# Side-chain swaps in a minibinder against Head Tail Connector Protein

Target, Head Tail Connector Protein: MNVDLLTMLKVDLGITAEAYNDRLYADLQAAKSYIAREGITLNETIEDDQLVVQYAAWLWRKRGGDEQSSMPRMLRYLLNNRLFSEKMRGNDDG

Starting binder, 90 residues: SEEIEELKKLVKEAAESIGDPEKMMQAVIKFQKFALKVIDKTPDPKKAIRMEKIAKKILRAMMERDYEKALKLVKKLAKELIESIEEEEQ

A model of the two together, with the target as the first chain:
């Protein structure tokens, strides 16, 4: 693992306390699973790491009881572009 | 103090990595990991919030691949962290 995703997520959310680390880590793992279910094979690129972090941040905010926590437009945009890119590459390789 | 010397070392590592995006991201996140620990024990909530906002701007600059902006912000955050440590050590 080249980059500490937990630190990236904590910075994005503004969470400094270590008491939340296990729950935040669980959100990172869930985010990876949801992204994979959409058909994306995650690589440890800077872009994919940010995608995982943004998805996990959304999962965290939903748990906070925000009823209007529909997926942020930027996150949906990033997912759609990544999925489109994945499909185009997979078709070329067969 | 040991924390101030570690912060200076981490800033230098980021500056030395600016030509390699993967090394730069690793160095910046290593710096931010240490920064979060310092912020967590910062007693002034207004200072803590300001430092957290700078940390988020650093990450955004990294995502935009603006590594010089990211390094400038790393130096800015390090200065605020050092001031916070010095205030607490008195």
């Amino acid at each position: 693992m080249n980059v500490d995703l937990l630190t990236m997520l904590k910075v994005d959310l503004g969470i400094t306390a270590e008491a939340y680390n296990d729950r935040l880590y669980a959100d990172l793992q869930a985010a990876k699973s949801y992204i994979a279910r959409e058909g994306i094979t995650l690589n440890e690129t800077i872009e994919d790491d940010q995608l995982v972090v943004q998805y996990a941040a959304w999962l965290w905010r939903k748990r906070g009881g925000d009823e209007q926590s529909s997926m942020p437009r930027m996150l949906r945009y990033l997912l759609n572009n990544r999925l489109f890119s994945e499909k185009m590459r997979g078709n070329d390789d067969g | 103090s040991e924390e101030i010397e570690e912060l200076k070392k981490l800033v230098k590592e980021a500056a030395e990595s600016i030509g390699d995006p993967e090394k730069m991201m690793q160095a910046v996140i290593k710096f931010q990991k240490f920064a979060l620990k310092v912020i967590d024990k910062t007693p002034d909530p207004k200072k803590a919030i300001r430092m957290e906002k700078i940390a988020k701007k650093i990450l955004r600059a990294m995502m935009e691949r603006d590594y010089e902006k990211a390094l400038k912000l790393v130096k800015k955050l390090a200065k605020e962290l050092i001031e916070s440590i010095e205030e607490e050590e008195q």

The binder's second and third helices cover a nonpolar patch formed by target Val3, Met8, Val11 and Ile46, along with polar target residues such as Asp4, Asp12, Thr16 and Gln50. All structures and binding effects here are computed, and none has been tested experimentally.

Each variant is built from and compared with the reference, the best design so far, and its swaps are kept only where stated. Target residues are labelled as such; all others belong to the binder.

## 1. E22L, K56Y, L59F

Q: Glu22 has no steady contact, Lys56 hydrogen-bonds to the backbone of target Asp12, and Leu59 rests on target Met8 and Val11. Would E22L, K56Y and L59F hurt the binder's predicted grip?

A: Yes, modelled binding weakens greatly, and no reliable pose emerges. Two new aromatic rings may crowd the interface, though neither is tested alone.

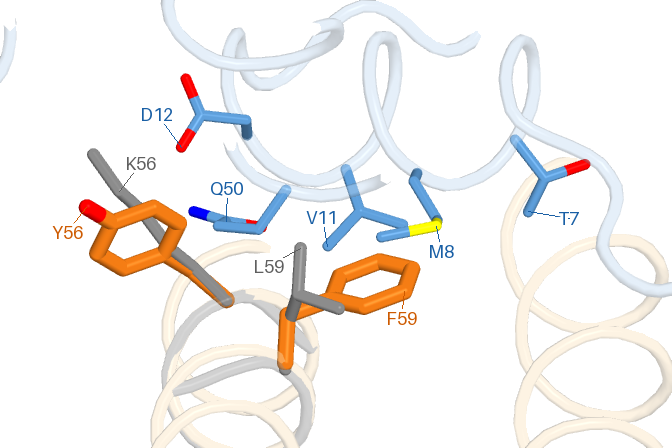
L59F and K56Y overlaid on the reference pose near target Met8, Val11 and Asp12, with old side chains gray, new ones orange and target residues blue. Here and below, any dashes link polar atoms that lie close in one sampled model; a bond that most other predictions lack is treated as absent in the text.

## 2. I39T, D40W, R65H

Q: Ile39 and Asp40 touch target Thr16, Asp40 with a hydrogen bond, while loop residue Arg65 has no steady partner. Do I39T, D40W and R65H reduce predicted affinity?

A: Yes, computed affinity falls sharply, and the binder's placement becomes uncertain. Trading a small hydrogen-bond acceptor for bulky tryptophan is one plausible cause.

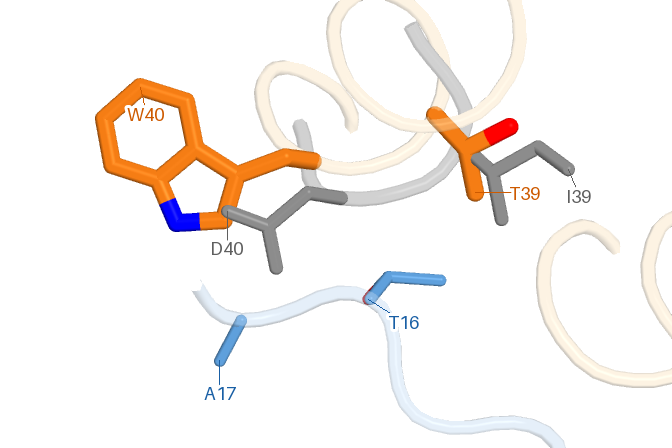
D40W and I39T overlaid on the reference pose beside target Thr16 and Ala17.

## 3. L36Y

Q: Leu36, in the second helix, lies against target Lys10 and Val11. Does L36Y compromise modelled binding?

A: Yes, the predicted loss is severe, with no dependable pose. Tyrosine is probably too large or too polar for the space leucine fills.

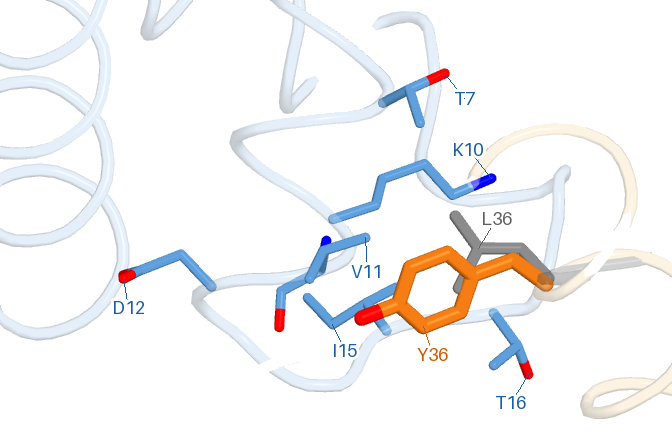
L36Y overlaid on the reference pose near target Lys10, Val11 and Thr16.

## 4. K56R, M63N

Q: Lys56 bonds to the backbone of target Asp12, and Met63 meets target Ile46 and Gln50. Would a variant with K56R and M63N be preferred over the reference?

A: No, the reference is predicted to bind far better, and the variant finds no clear pose. Arginine keeps the charge but changes the shape, while short, polar asparagine may cover target Ile46 poorly.

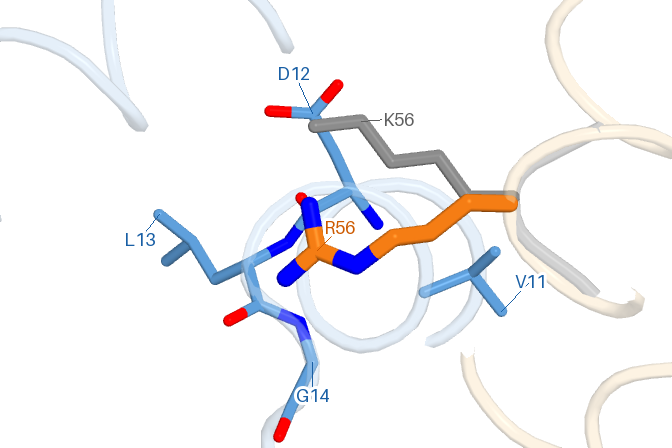
K56R overlaid on the reference pose near target Val11, Asp12 and Gly14.

## 5. I29Q, E52A, M63F

Q: Ile29 covers target Val3, Asp4, Thr7 and Met8; Glu52 touches target Thr16; Met63 meets target Ile46 and Gln50. Were the binder to carry I29Q, E52A and M63F, how would it fare?

A: It is expected to fare far worse. The pose changes: Gln29 has no steady contact, Ala52 meets target Met88, and Phe63 lies on target Arg73, Met74 and Tyr77, with a backbone hydrogen bond to that arginine. Polar glutamine may suit the original nonpolar patch poorly.

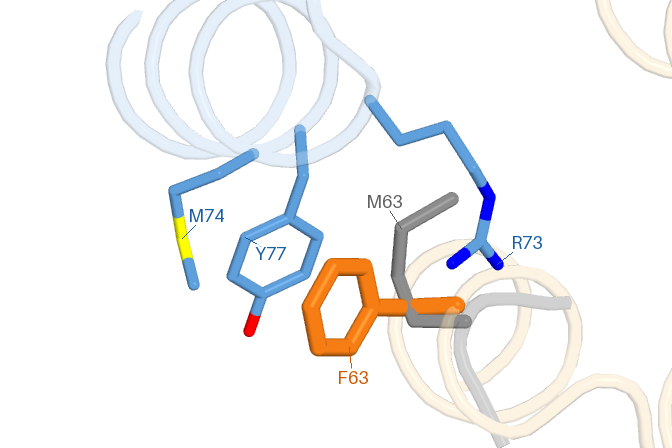
M63F near target Arg73, Met74 and Tyr77, with the old binder overlaid on the new pose.

## 6. M63Y

Q: Met63, in the third helix, rests against target Ile46 and Gln50. Would M63Y alone hurt the predicted grip?

A: Yes, modelled binding is much weaker, and no pose is trustworthy. In these surroundings, a rigid ring may fit less readily than flexible methionine.

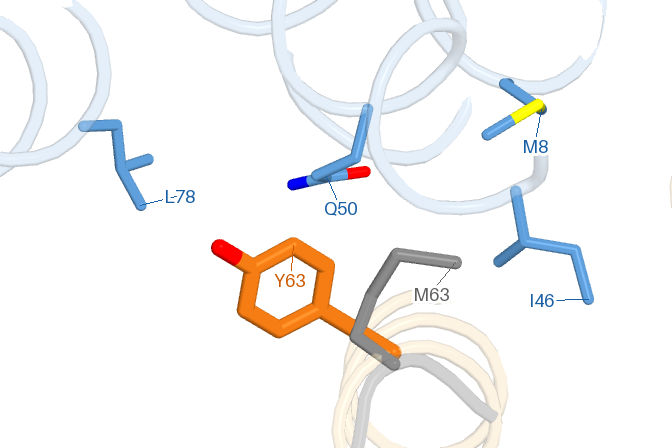
M63Y overlaid on the reference pose near target Met8, Ile46 and Gln50.

## 7. L36T, D40S, M63S

Q: Leu36 contacts target Lys10 and Val11, Asp40 bonds to target Thr16, and Met63 touches target Ile46 and Gln50. Do L36T, D40S and M63S reduce predicted affinity?

A: Yes, computed affinity drops steeply, leaving the pose unresolved. Shrinking three contact residues at once probably gives up too much packing.

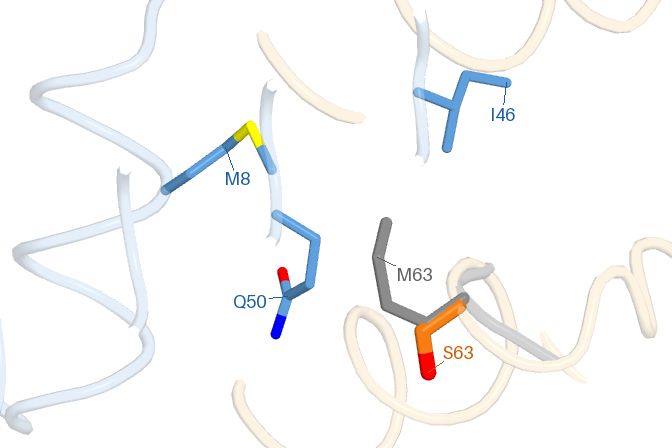
M63S overlaid on the reference pose near target Met8, Ile46 and Gln50.

## 8. M25V, K56Y

Q: Met25 spans target Val3 and Ile46, and Lys56 bonds to the backbone of target Asp12. Do M25V and K56Y compromise modelled binding?

A: Yes, predicted binding suffers badly, with no convincing pose. Valine may lack methionine's reach, or tyrosine may fail to replace lysine's hydrogen bond.

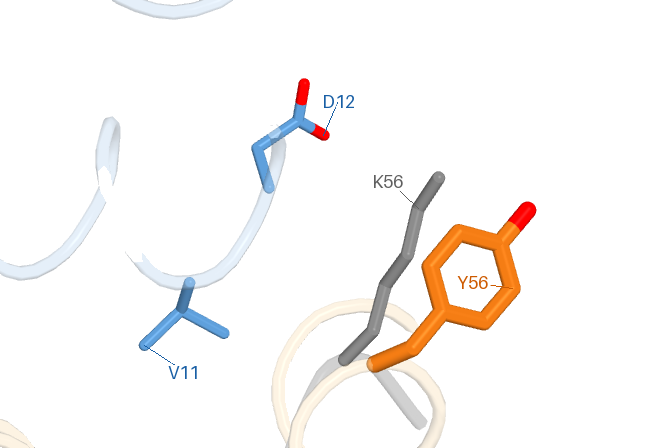
K56Y overlaid on the reference pose beside target Val11 and Asp12.

## 9. M62L

Q: Met62, in the third helix, makes no steady contact with the target. Would the M62L variant be preferred over the reference?

A: Yes, it is predicted to bind better and becomes the reference. Leu62 also lacks a steady contact, but neighboring Met63 now reaches target Met8. The benefit may be indirect, through the binder's own packing.

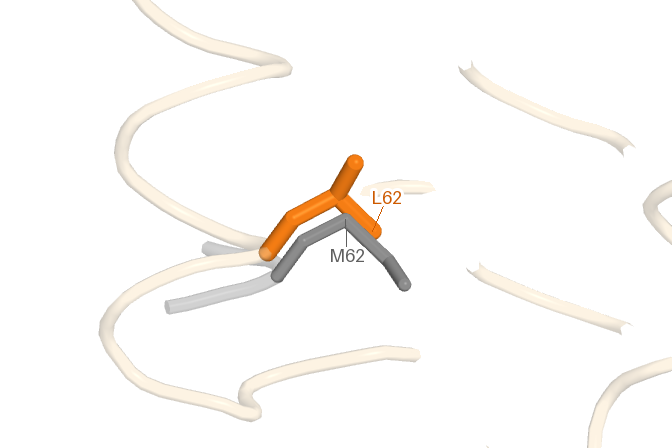
M62L, with no target residue close enough to draw.

## 10. E22A, E52F

Q: Glu22 now rests on target Met1, and Glu52 on target Thr16. Were the binder to carry E22A and E52F, how would it fare?

A: It is expected to fare worse than the reference. Ala22 only grazes target Met1, Phe52 covers target Gly14 and Thr16, and Leu36 loses its contact with that threonine. The ring may gain its place at Leu36's expense, though the shorter Ala22 could also matter.

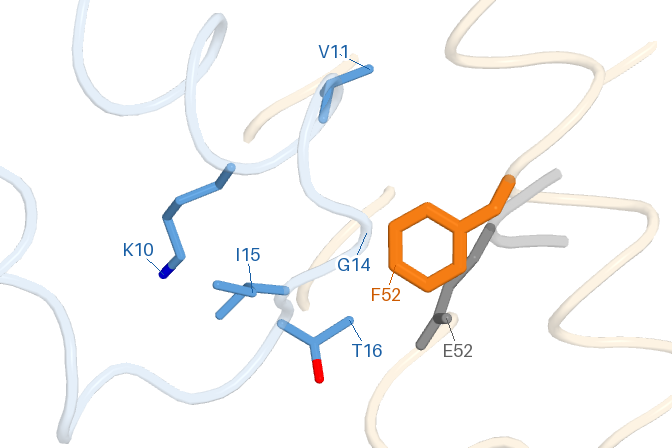
E52F beside target Gly14, Ile15 and Thr16.

## 11. Q26I, K33Y, L59W

Q: Gln26 brushes target Met1 and Asn2; Lys33 forms a salt bridge with target Asp4 and touches target Thr7; Leu59 contacts target Met8, Val11 and Asp12. Would Q26I, K33Y and L59W hurt the predicted grip?

A: Yes, modelled binding weakens greatly. In a shifted pose, Ile26 meets target Val3, Tyr33 hydrogen-bonds to target Lys10, and Trp59 bonds to target Asp12 but leaves target Met8. Leu36 loses target Lys10 and Thr16, and Ile39 also loses that threonine. The new contacts apparently cannot repay the disrupted packing.

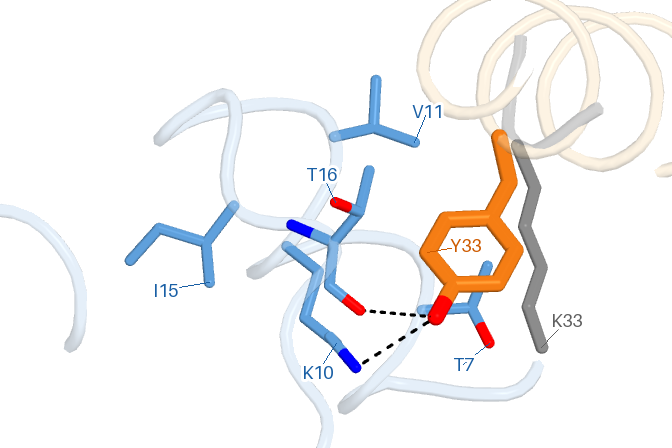
K33Y near target Thr7, Lys10, Val11 and Thr16, with the old binder overlaid on the new pose.

## 12. L59K

Q: Leu59, in the third helix, sits against target Met8, Val11 and Asp12. Does L59K reduce predicted affinity?

A: Yes, the computed loss is large, and no reliable pose remains. Burying a charge against nonpolar side chains probably costs more than nearby target Asp12 can offset.

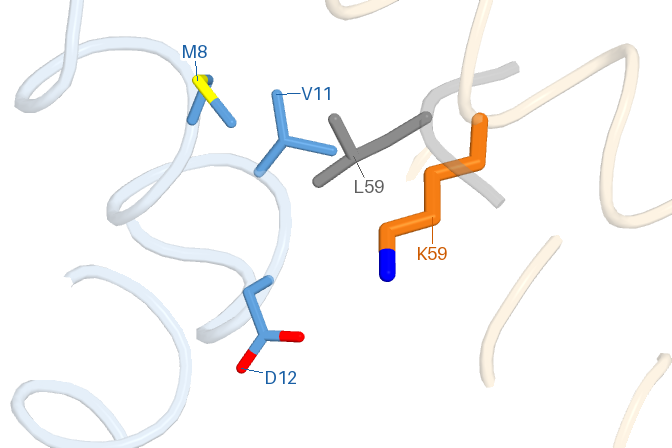
L59K beside target Met8, Val11 and Asp12.

## 13. I29L, Q32M

Q: In the second helix, Ile29 covers target Val3, Asp4, Thr7 and Met8, while Gln32 touches target Val11. Do I29L and Q32M compromise modelled binding?

A: No, predicted binding improves, and this variant becomes the reference. Leu29 keeps only target Met8, and Met32 stays on target Val11. Asp40 gains target Ala17, and Met63 picks up target Ile46. Methionine may suit the nonpolar valine better than glutamine does, although the credit cannot be divided between the swaps.

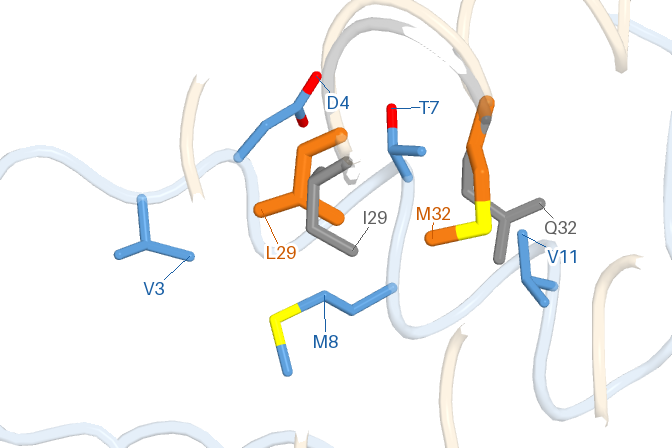
I29L and Q32M near target Val3, Asp4, Thr7, Met8 and Val11.

## 14. E52D, L59E, R65K

Q: Glu52 touches target Thr16; Leu59 contacts target Met8, Val11 and Asp12; Arg65 now forms a salt bridge with target Glu47. Would a variant with E52D, L59E and R65K be preferred?

A: No, the reference is predicted to bind far better, and the variant cannot be placed reliably. Glu59 is the likeliest cause, since it puts a negative charge on a nonpolar patch beside acidic target Asp12.

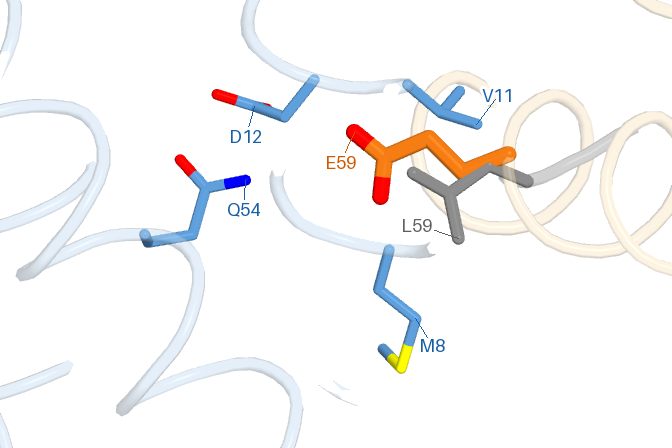
L59E near target Met8, Val11, Asp12 and Gln54.

## 15. K33E, R65H

Q: Lys33 now only skims target Asp4 and Thr7, while Arg65 pairs with target Glu47. Were the binder to carry K33E and R65H, how would it fare?

A: It is expected to fare worse. Glu33 grazes target Thr7, and His65 hydrogen-bonds to target Glu47. Ala55 gains target Val11, but Leu36 loses target Thr16. Repulsion between Glu33 and target Asp4 may contribute.

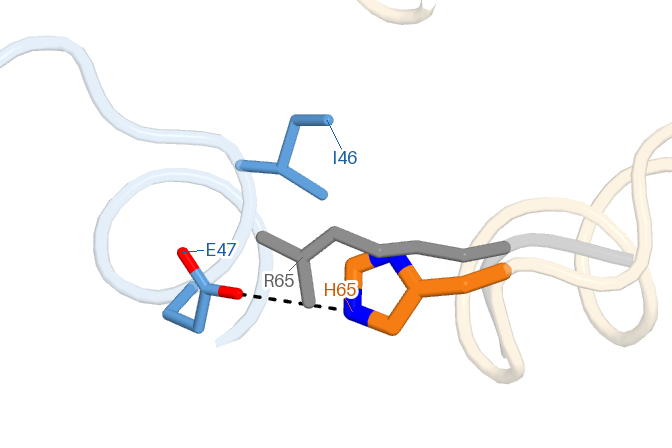
R65H beside target Ile46 and Glu47.

## 16. L29F, K69E

Q: Leu29 rests on target Met8, and Lys69, in the fourth helix, has no steady partner. Would L29F and K69E hurt the predicted grip?

A: Yes, modelled binding weakens. Phe29 spreads over target Val3, Thr7 and Met8, Ala55 gains target Val11, and Glu69 remains unengaged. However, Met32, Leu36 and Leu59 lose target Val11, Thr16 and Asp12, respectively. The larger ring may disturb packing farther along the interface.

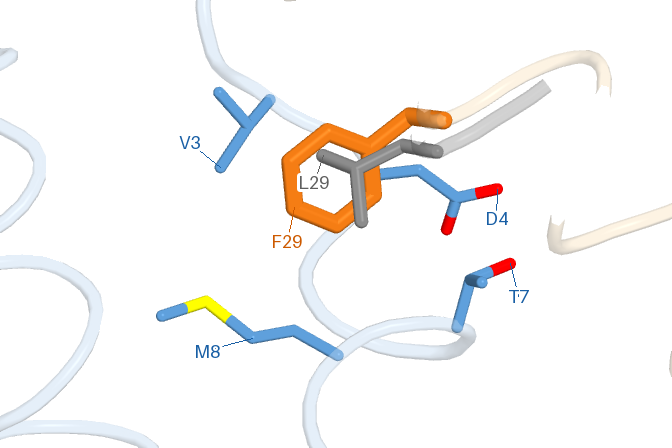
L29F near target Val3, Thr7 and Met8.

## 17. E52Y, K56M

Q: In the third helix, Glu52 touches target Thr16, and Lys56 now leans on target Val11. Do E52Y and K56M reduce predicted affinity?

A: Yes, computed affinity falls sharply, with no settled pose. Tyrosine may crowd the target's loop, and methionine lacks lysine's ability to donate hydrogen bonds to the nearby backbone.

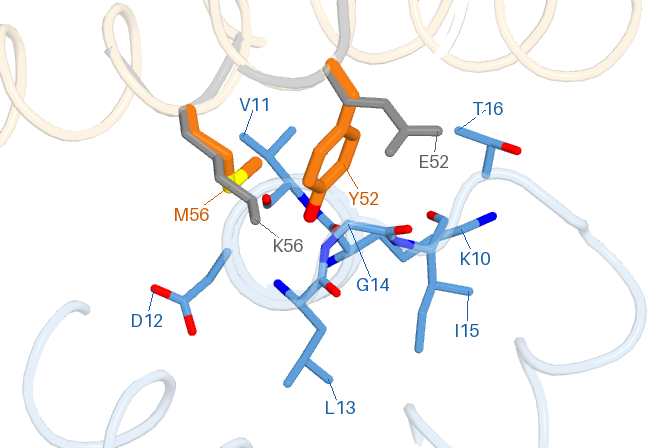
K56M and E52Y overlaid on the reference pose near target Val11, Asp12, Gly14 and Thr16.

## 18. M25I, L36A, K37R

Q: Met25 contacts target Met1 and Ile46; Leu36 covers target Lys10, Val11 and Thr16; Lys37 brushes target Glu18. Do M25I, L36A and K37R compromise modelled binding?

A: Yes, the predicted loss is severe, and the pose becomes uncertain. Ala36 probably leaves a gap in the interface, though the other swaps may contribute.

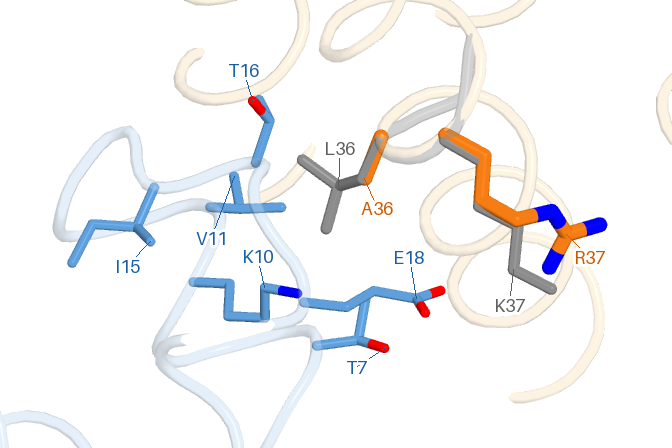
L36A and K37R overlaid on the reference pose near target Lys10, Val11, Thr16 and Glu18.

## 19. I39S, M63Y, R65Q

Q: Ile39 touches target Thr16; Met63 contacts target Met8, Ile46 and Gln50; Arg65 pairs with target Glu47. Would a variant with I39S, M63Y and R65Q be preferred?

A: Yes, it is predicted to bind better and becomes the reference. Ser39 only grazes target Thr16, Tyr63 keeps methionine's partners, and Gln65 trades the salt bridge for contact with target Ile46. Leu29 gains target Asp4, Leu36 gains target Thr7, and Glu52 moves from target Thr16 to target Gly14. Since M63Y alone fares badly in variant 6, the accompanying or earlier swaps probably accommodate the ring; the contacts do not show how.

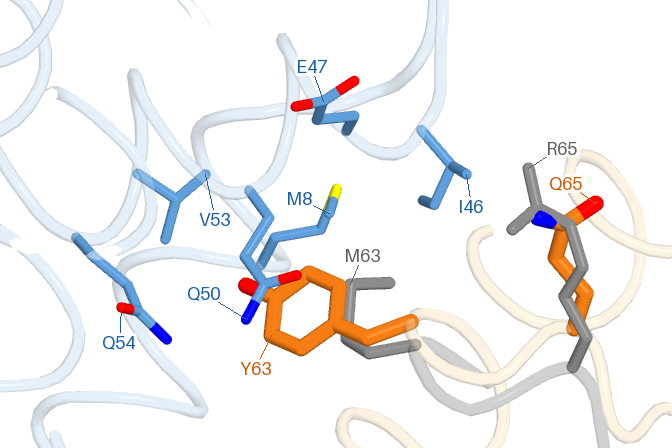
M63Y and R65Q near target Met8, Ile46, Glu47 and Gln50.

## What this target wants from a binder

The best design carries I29L, Q32M, I39S, M62L, M63Y and R65Q. It is predicted to bind far better than the starting binder, through a confidently modelled interface.

Final binder: SEEIEELKKLVKEAAESIGDPEKMMQAVLKFMKFALKVSDKTPDPKKAIRMEKIAKKILRALYEQDYEKALKLVKKLAKELIESIEEEEQ

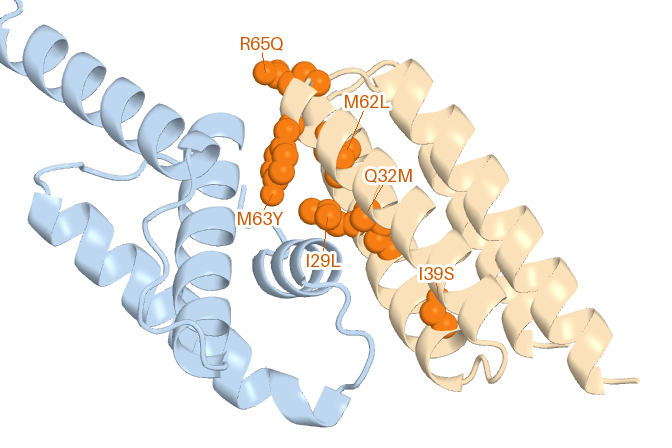
The final complex, with the target pale blue, the binder pale orange and side chains that differ from the start as orange spheres.

The predictions favor medium-sized nonpolar side chains over target Met8 and Val11, supplied by Leu29, Met32, Leu36 and Leu59. Beside them, Met25 covers target Met1 and Ile46, and Leu62 seems to help indirectly. Tyr63 is favored over target Met8, Ile46 and Gln50 only in combination with other swaps.

At the edges, the favored design is polar. Asp40 hydrogen-bonds to target Thr16 and the backbone of target Ala17, while Glu52, Lys56 and Gln65 touch target Gly14, Val11 and Ile46, respectively.

The predictions disfavor tyrosine at binder position 36 and lysine at 59, each tested alone. Combined swaps also argue, less directly, against shrinking Leu36, replacing Asp40 or Lys56, putting glutamine at 29 or glutamate at 33 or 59, and placing aromatic rings at 29, 52 or 59. New contacts appear to be worth little when they disturb the central packing.